Target, low molecular weight phosphotyrosine protein phosphatase: MAEQVTKSVLFVCLGNICQSAIAEAVFRKLVTDQNISDNWSIDSAATSTYELGNPPDYRGQACMKKHGIPMSHVARQVTKEDFATFDYILCMDESNLRDLNRKNPYYGNDADFETIYQQCVWCCRAFLEKVH

Starting minibinder: EEEEEEVEFLSFEPKGNLFMLHLKNAKGKEFYIFGVLSPEKIEAAEEALESKNAAMKSLEDDDGNIGIKYILKTSKGDDVSLYLLSELDQ

Predicted starting complex, target first:
């Protein structure tokens, strides 16, 4: 009964063209590879309006292509309904990136996106372990 | 308007400079915060979990748009903000 209910997760970051879009695609691949994608509803969104309507950053798209992970998304802003309807909200904290990673990947190079990809892989695996 | 809301810390899982923080607000909604931390902020997050001191601020403007600001309070009373969701603006 309750075990047939689809779980839902929303990945959130500032612009929805870097971290949250990558995390969404990574998580979708992770659950697909485990044959549980039918149990999940997955999306991502932005806190800001800066990039609404835009696809993910082309450098992130290139990084994901190298890893064989499909990524297709159009940036949208998080809504009040999202907080009411998604079971889990996963926020990608960007406040400390410059202190530890030297720069925001939006202003960086392709190597910065590989780092973000690896961080998103860890994030998605850790999250799935806690809620699976 | 900003409203300070108590949160329940469920878990904090650091790995190197990365962290995954699991929270639940007063309405029972679960939040996961992923990010990177300096060593100082790792210590602050662990202290807040031990003392169960944290606040989450929901930001809602007059149009109903929502943001989230998350604050840990150390035993010294200092605030450590792990992330800021700025206002949802047009």
């Amino acid at each position: 009964m309750a075990e047939q209910v689809t779980k839902s997760v929303l990945f959130v970051c500032l612009g929805n063209i870097c971290q949250s879009a990558i995390a969404e695609a990574v998580f979708r691949k992770l659950v697909t590879d485990q044959n549980i994608s039918d149990n999940w509803s997955i999306d991502s969104a932005a806190t800001s309006t800066y990039e609404l309507g835009n696809p993910p950053d082309y450098r992130g798209q290139a990084c994901m292509k190298k890893h064989g992970i499909p990524m297709s998304h159009v940036a949208r802003q998080v809504t009040k309904e999202d907080f009411a309807t998604f079971d889990y909200i996963l926020c990608m904290d960007e406040s400390n990136l410059r202190d530890l990673n030297r720069k925001n990947p939006y202003y960086g190079n392709d190597a910065d996106f590989e780092t973000i990809y690896q961080q998103c892989v860890w994030c998605c695996r850790a999250f799935l372990e806690k809620v699976h | 308007e900003e409203e300070e809301e108590e949160v329940e810390f469920l878990s904090f899982e650091p790995k190197g400079n990365l962290f995954m923080l699991h929270l639940k607000n007063a309405k029972g909604k679960e939040f996961y915060i992923f990010g990177v931390l300096s060593p100082e902020k790792i210590e602050a997050a662990e202290e807040a979990l031990e003392s169960k001191n944290a606040a989450m601020k929901s930001l809602e403007d007059d149009d109903g748009n929502i943001g989230i600001k998350y604050i840990l309070k150390t035993s010294k009373g200092d605030d450590v903000s792990l992330y800021l969701l700025s206002e949802l603006d047009q």

All structures and outcomes described here are computed predictions, and none has been checked by experiment.

## Positions 31 and 37

The first candidate changes the binder's Phe31 to Trp and Leu37 to Val, and is predicted to weaken binding. Trp31 keeps target Phe83 and Ile89 and reaches Cys91, but Val37 loses a light touch on target Asn96 and Leu100. Binder Lys41 also loses its hydrogen bond to Asn96, so losses there may outweigh the larger ring. The starting design remains the parent sequence.

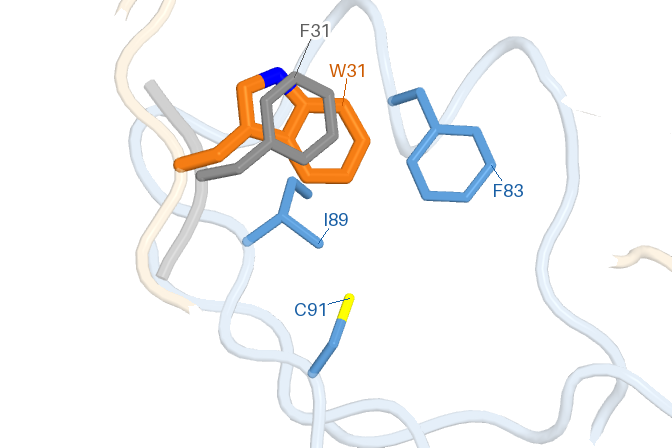
Phe31 to Trp beside target Phe83, Ile89 and Cys91, with the old side chain gray, the new one orange and target residues blue. The close-ups each come from a single predicted structure, whose polar contacts are dashed; the text counts only contacts that most of the models share.

## Positions 18 and 36

Leu18 to Ile with Val36 to Ile is predicted to weaken binding. Position 18 keeps target Gln119 and Trp122, while position 36 trades target Leu100 for Asn96 and Gln119, adding a backbone hydrogen bond to Asn96. These contacts do not clearly explain the decline.

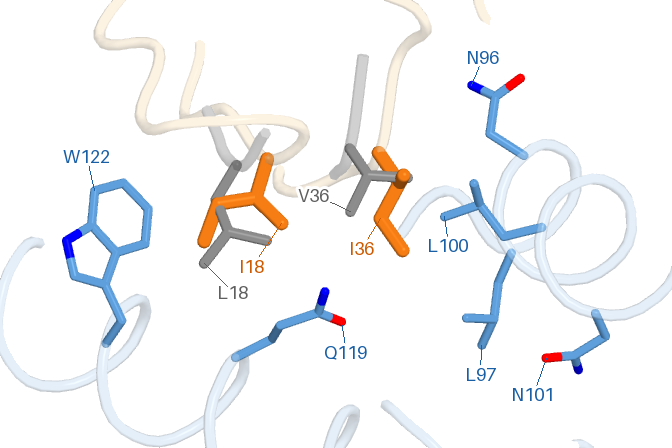
Val36 to Ile and Leu18 to Ile near target Asn96, Leu97, Leu100, Gln119 and Trp122.

## Positions 32, 84 and 86

Together, Tyr32 to Pro, Leu84 to Phe and Ser86 to Gln are predicted to weaken binding sharply, and the complex cannot be modelled reliably. In the parent sequence, Tyr32 lies against target Tyr88, Leu90 and Phe127, and its backbone pairs with the target strand at Ile89 and Cys91. Proline lacks the amide hydrogen used in strand pairing, making it the likeliest cause, though it is not tested alone.

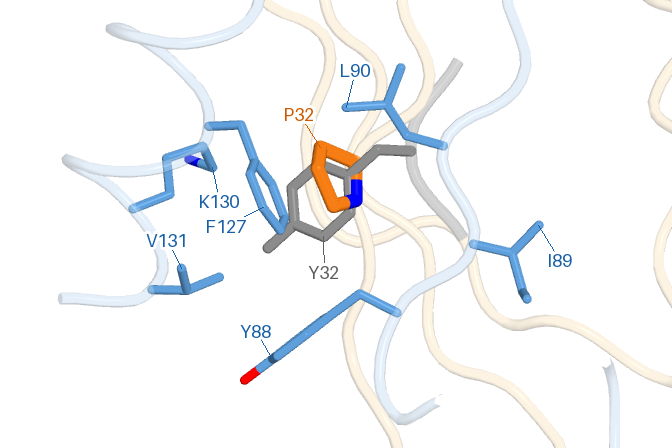
Tyr32 to Pro, overlaid on the parent pose, with target Tyr88, Ile89, Leu90 and Phe127.

## Positions 13, 32 and 66

Predicted binding is essentially unchanged by Glu13 to Ala, Tyr32 to Phe and Ile66 to Met, so the parent sequence stays. Phe32 reproduces the tyrosine's contacts, suggesting the hydroxyl is dispensable. Ala13 gives up a salt bridge with target Lys130, and Met66 leaves target Lys80 and Phe83, without an evident net cost.

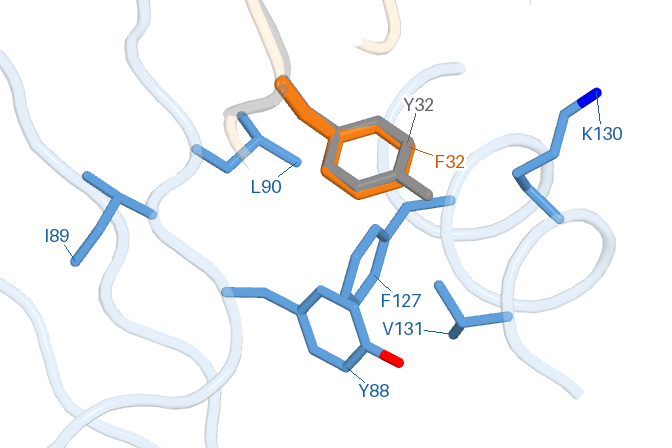
Tyr32 to Phe among target Tyr88, Leu90, Phe127, Lys130 and Val131.

## Positions 15 and 17

This candidate carries Lys15 to Tyr and Asn17 to Leu, which are predicted to weaken binding. The original lysine rests on target Trp122 and the asparagine grazes target Leu100. No dependable placement emerges for the candidate, so the reason is unclear.

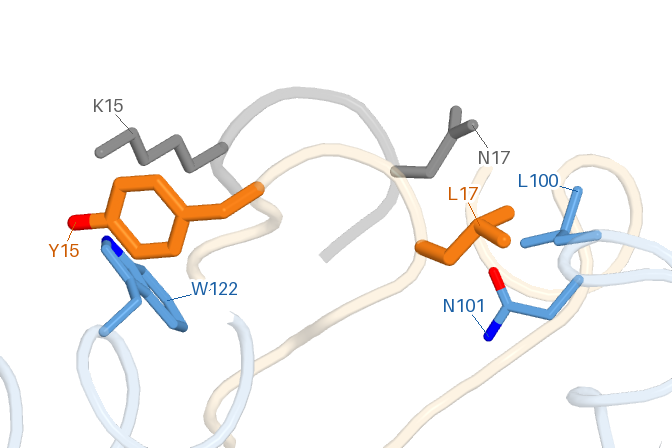
Lys15 to Tyr and Asn17 to Leu, overlaid on the parent pose, with target Leu100, Asn101 and Trp122.

## Positions 20, 32 and 82

Met20 to Leu, Tyr32 to Phe and Leu82 to Phe are predicted to strengthen binding, and all enter the parent sequence. On the binder's second strand, Leu20 keeps target Trp122 and exchanges Leu90 and Cys123 for Ala126 and Phe127. Positions 32 and 82 keep their partners. Branched leucine may fit this hydrophobic helix face better, but the gain belongs to the combination.

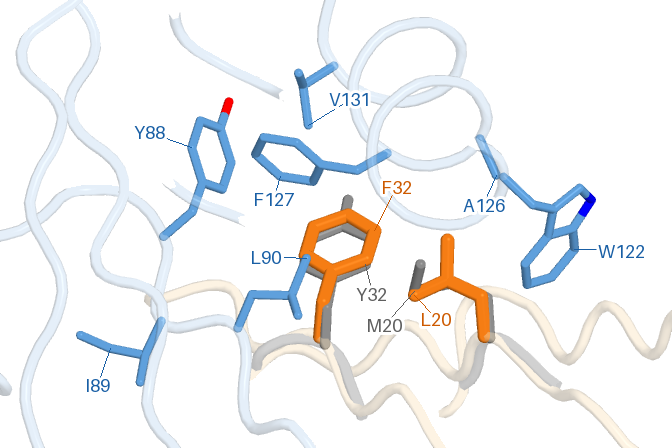
Tyr32 to Phe and Met20 to Leu with target Tyr88, Leu90, Trp122, Ala126 and Phe127.

## Positions 15, 34 and 68

Combining Lys15 to Val, Phe34 to Tyr and Ile68 to Val is predicted to weaken binding. Val15 adds target Ala126 and Val68 keeps target Phe83. Tyr34 preserves the strand pairing but loses its packing against target Trp122, as do binder Glu13, Leu18 and Leu20. Poorer burial of that tryptophan is a plausible cause.

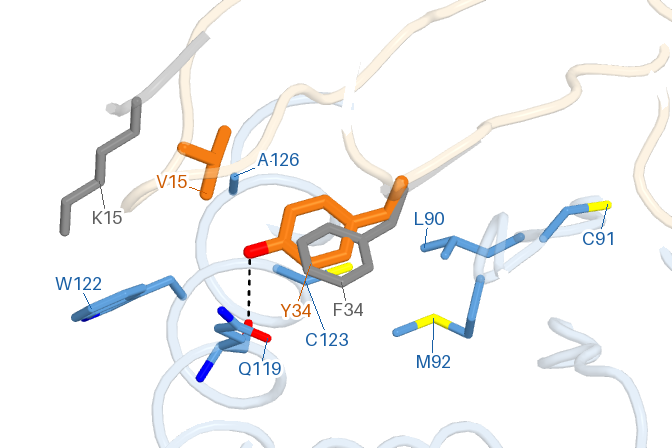
Phe34 to Tyr and Lys15 to Val near target Met92, Gln119, Trp122, Cys123 and Ala126.

## Positions 19 and 54

Phe19 to Val and Ala54 to Pro are predicted to strengthen binding and are carried forward. Val19 only brushes target Trp122, and loop position 54 has no lasting target contact before or after. Elsewhere, binder Leu20 gains target Leu90 and binder Ser81 makes a backbone hydrogen bond to target Asn96, while other contacts, including the salt bridge to target Lys130, disappear. The benefit may be indirect, through how the binder's sheet settles.

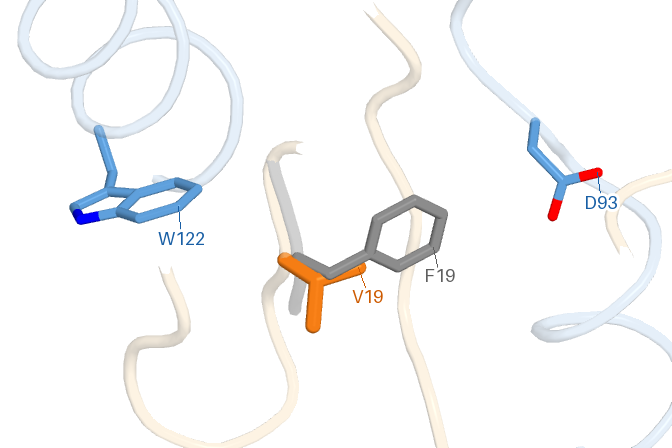
Phe19 to Val with target Asp93 and Trp122.

## Positions 18, 29 and 41

With Leu18 to Lys, Lys29 to Met and Lys41 to Gln, binding is predicted to weaken greatly. The binder shifts, and Lys18 loses target Gln119. Met29 cannot replace lysine's hydrogen bonds to the target backbone at Phe83, Phe86 and Asp87. Gln41 meets target Leu97 but forfeits the Asn96 hydrogen bond and Asp99 salt bridge. Lost polar anchors and a charge introduced beside target Trp122 could each contribute.

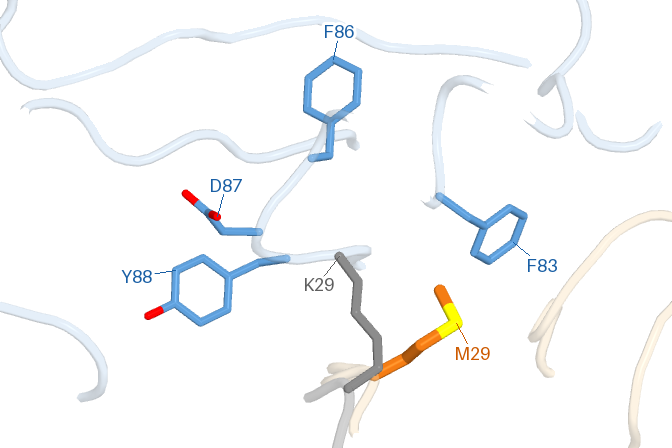
Lys29 to Met beside target Phe83, Phe86, Asp87 and Tyr88.

## Positions 34 and 85

Phe34 to Ile plus Leu85 to Ala is predicted to weaken binding severely. Ile34 retains the backbone pairing and picks up target Leu90, but no longer reaches Gln119 or Trp122. Ala85 loses a backbone hydrogen bond to target Thr47. The phenyl ring probably spans the target's strand and helix better than the shorter isoleucine.

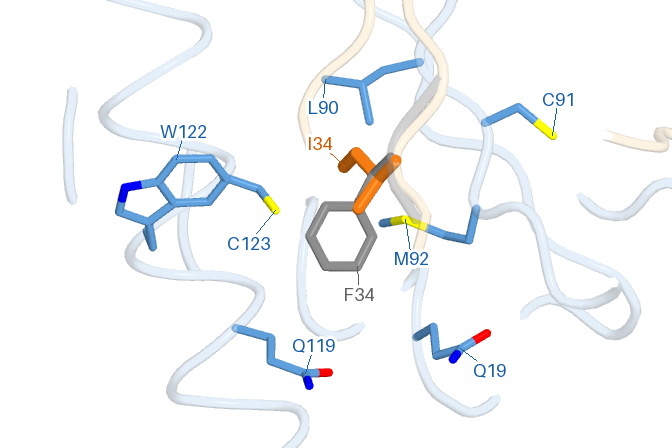
Phe34 to Ile among target Leu90, Met92, Gln119, Trp122 and Cys123.

## Positions 34 and 35

Paired instead with Gly35 to Ala, Phe34 to Ile is predicted to weaken binding relative to the parent sequence. Ala35 presses on target Asp93, the binder moves, and Ile34 again misses target Gln119 and Trp122. The repeated loss supports keeping phenylalanine, although neither candidate isolates it.

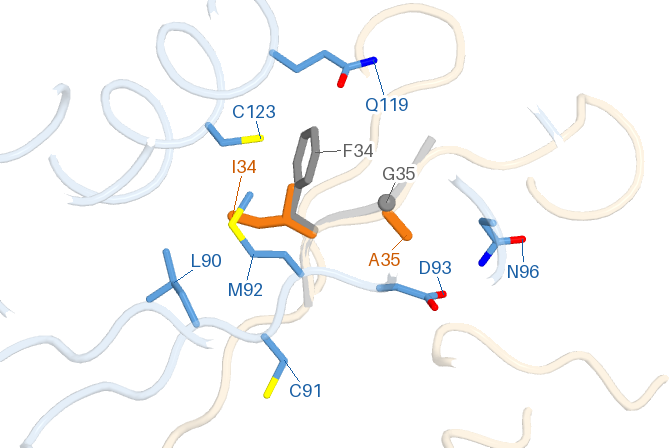
Phe34 to Ile and Gly35 to Ala with target Leu90, Cys91, Met92, Asp93 and Cys123.

## Position 83

The single substitution of binder Tyr83 to His is predicted to strengthen binding and joins the parent sequence. This sixth-strand residue keeps its backbone hydrogen bond to target Asp93 and adds both packing and a backbone hydrogen bond with Ser95. The smaller polar ring may let the strand sit closer to this polar loop. Binder Glu3 also gains a salt bridge with target Lys80.

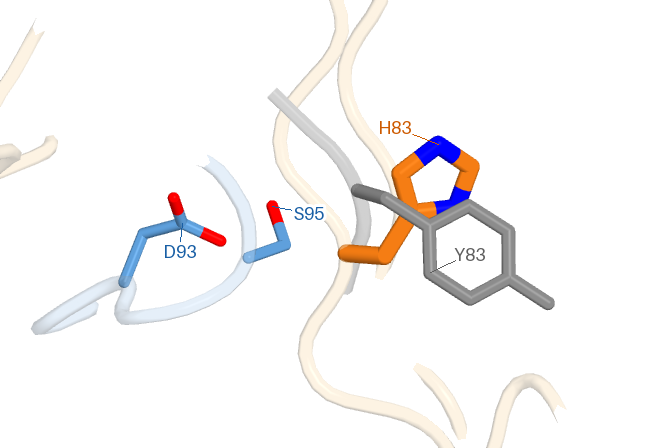
Tyr83 to His beside target Asp93 and Ser95.

## Positions 18, 31 and 35

Leu18 to Met, Phe31 to Trp and Gly35 to Gln are predicted to weaken binding by a wide margin. Met18 keeps its partners, Trp31 adds target Cys91, and Gln35 hydrogen-bonds to target Asp93. However, binder Val36 and Leu37 lose target Leu97 and Asn96 respectively, and Glu3 loses its salt bridge. Extra bulk along the pairing strand may displace its neighbors.

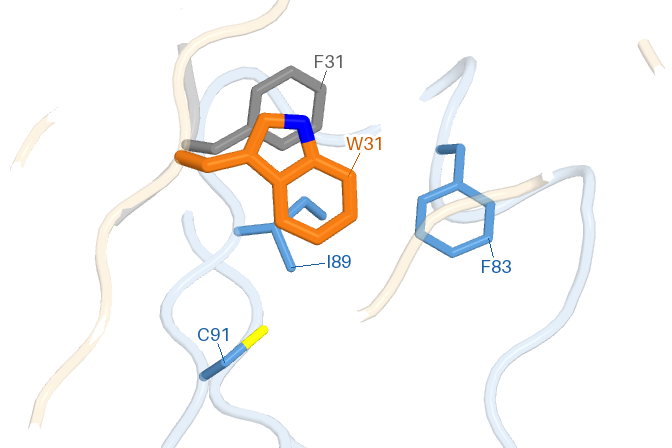
Phe31 to Trp with target Phe83, Ile89 and Cys91.

## Position 40

Changing Glu40 to Gln leaves predicted binding about level, and the substitution is not kept. This helix position goes from no stable target contact to a glancing one with target Lys103, consistent with a peripheral role.

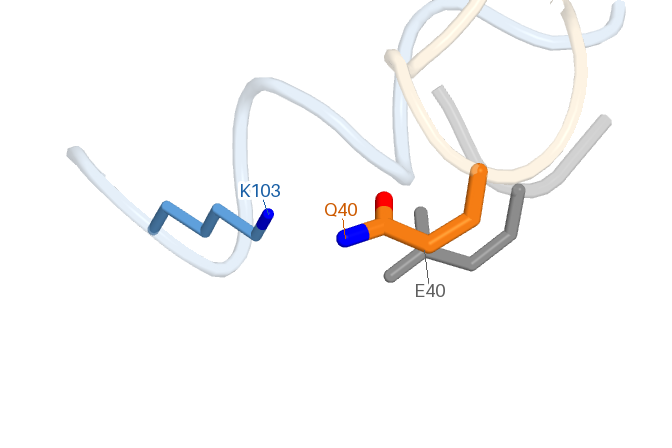
Glu40 to Gln near target Lys103.

## Positions 13 and 35

Glu13 to Ala with Gly35 to Gln is predicted to weaken binding greatly. Ala13 removes a like-charge approach to target Glu129 but mostly leaves Trp122. Gln35 again bonds to target Asp93, with the same losses at binder Glu3, Val36 and Leu37. Since Ala13 was tolerated in an earlier combination, glutamine is the stronger suspect.

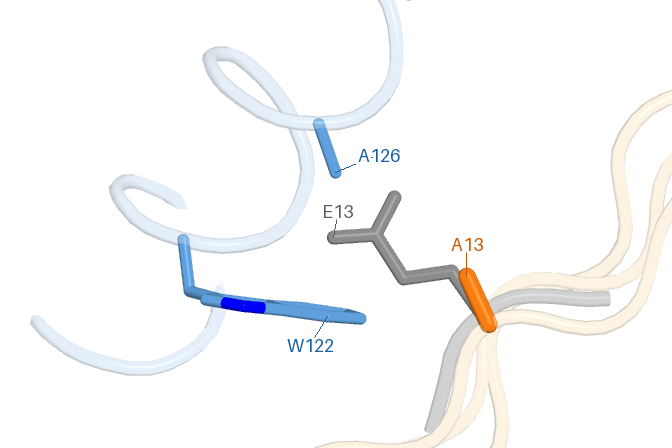
Glu13 to Ala beside target Trp122 and Ala126.

## Positions 57 and 84

A candidate with Lys57 to Gly and Leu84 to Lys is predicted to weaken binding sharply. In the parent sequence, Lys57 rests on target Phe83, while Leu84 nestles among target Val12, Cys13, Thr47, Cys91 and Asp93. Neither replacement holds a contact. This partly hydrophobic pocket probably disfavors lysine, and glycine may also loosen the binder's fourth strand.

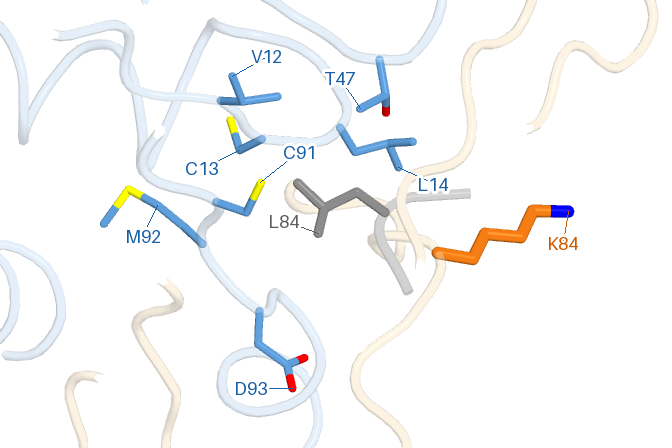
Leu84 to Lys with target Val12, Cys13, Thr47, Cys91 and Asp93.

## The resulting design

The best design is the candidate that introduces Tyr83 to His, which also inherits Phe19 to Val, Met20 to Leu, Tyr32 to Phe, Ala54 to Pro and Leu82 to Phe. Together these are predicted to strengthen binding greatly over the start, with a confidently modelled interface.

Final sequence: EEEEEEVEFLSFEPKGNLVLLHLKNAKGKEFFIFGVLSPEKIEAAEEALESKNPAMKSLEDDDGNIGIKYILKTSKGDDVSFHLLSELDQ

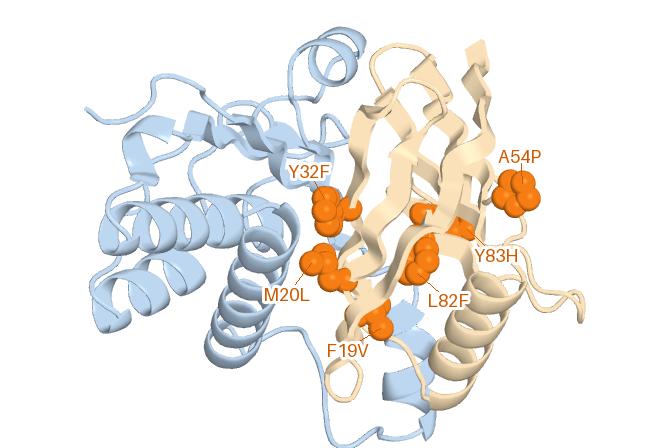
The final complex, with the target pale blue, the binder pale orange and side chains that differ from the start as orange spheres.

## What this target wants

The predictions favor a binder strand whose backbone, at positions 32 and 34, pairs with target Ile89, Cys91 and Asp93. Phenylalanine suits both positions, with tyrosine also tolerated at 32. These rings join binder Leu18 and Leu20 in covering the target helix around Trp122 and Phe127, while binder Phe31 meets target Phe83 and Ile89.

Around this core, the favored binder has leucine at 84 for the pocket by target Val12 and Cys13, and histidine at 83 beside target Ser95. Its Lys29 bonds to the target backbone, and its Lys41 to target Asn96 and Asp99.

The predictions argue against proline at binder position 32, isoleucine or tyrosine at 34, tryptophan at 31, enlarging Gly35, and lysine at 18 or 84. These cautions all come from combined substitutions, so each remains an inference. A new local contact appears to be a poor bargain when neighboring residues lose theirs.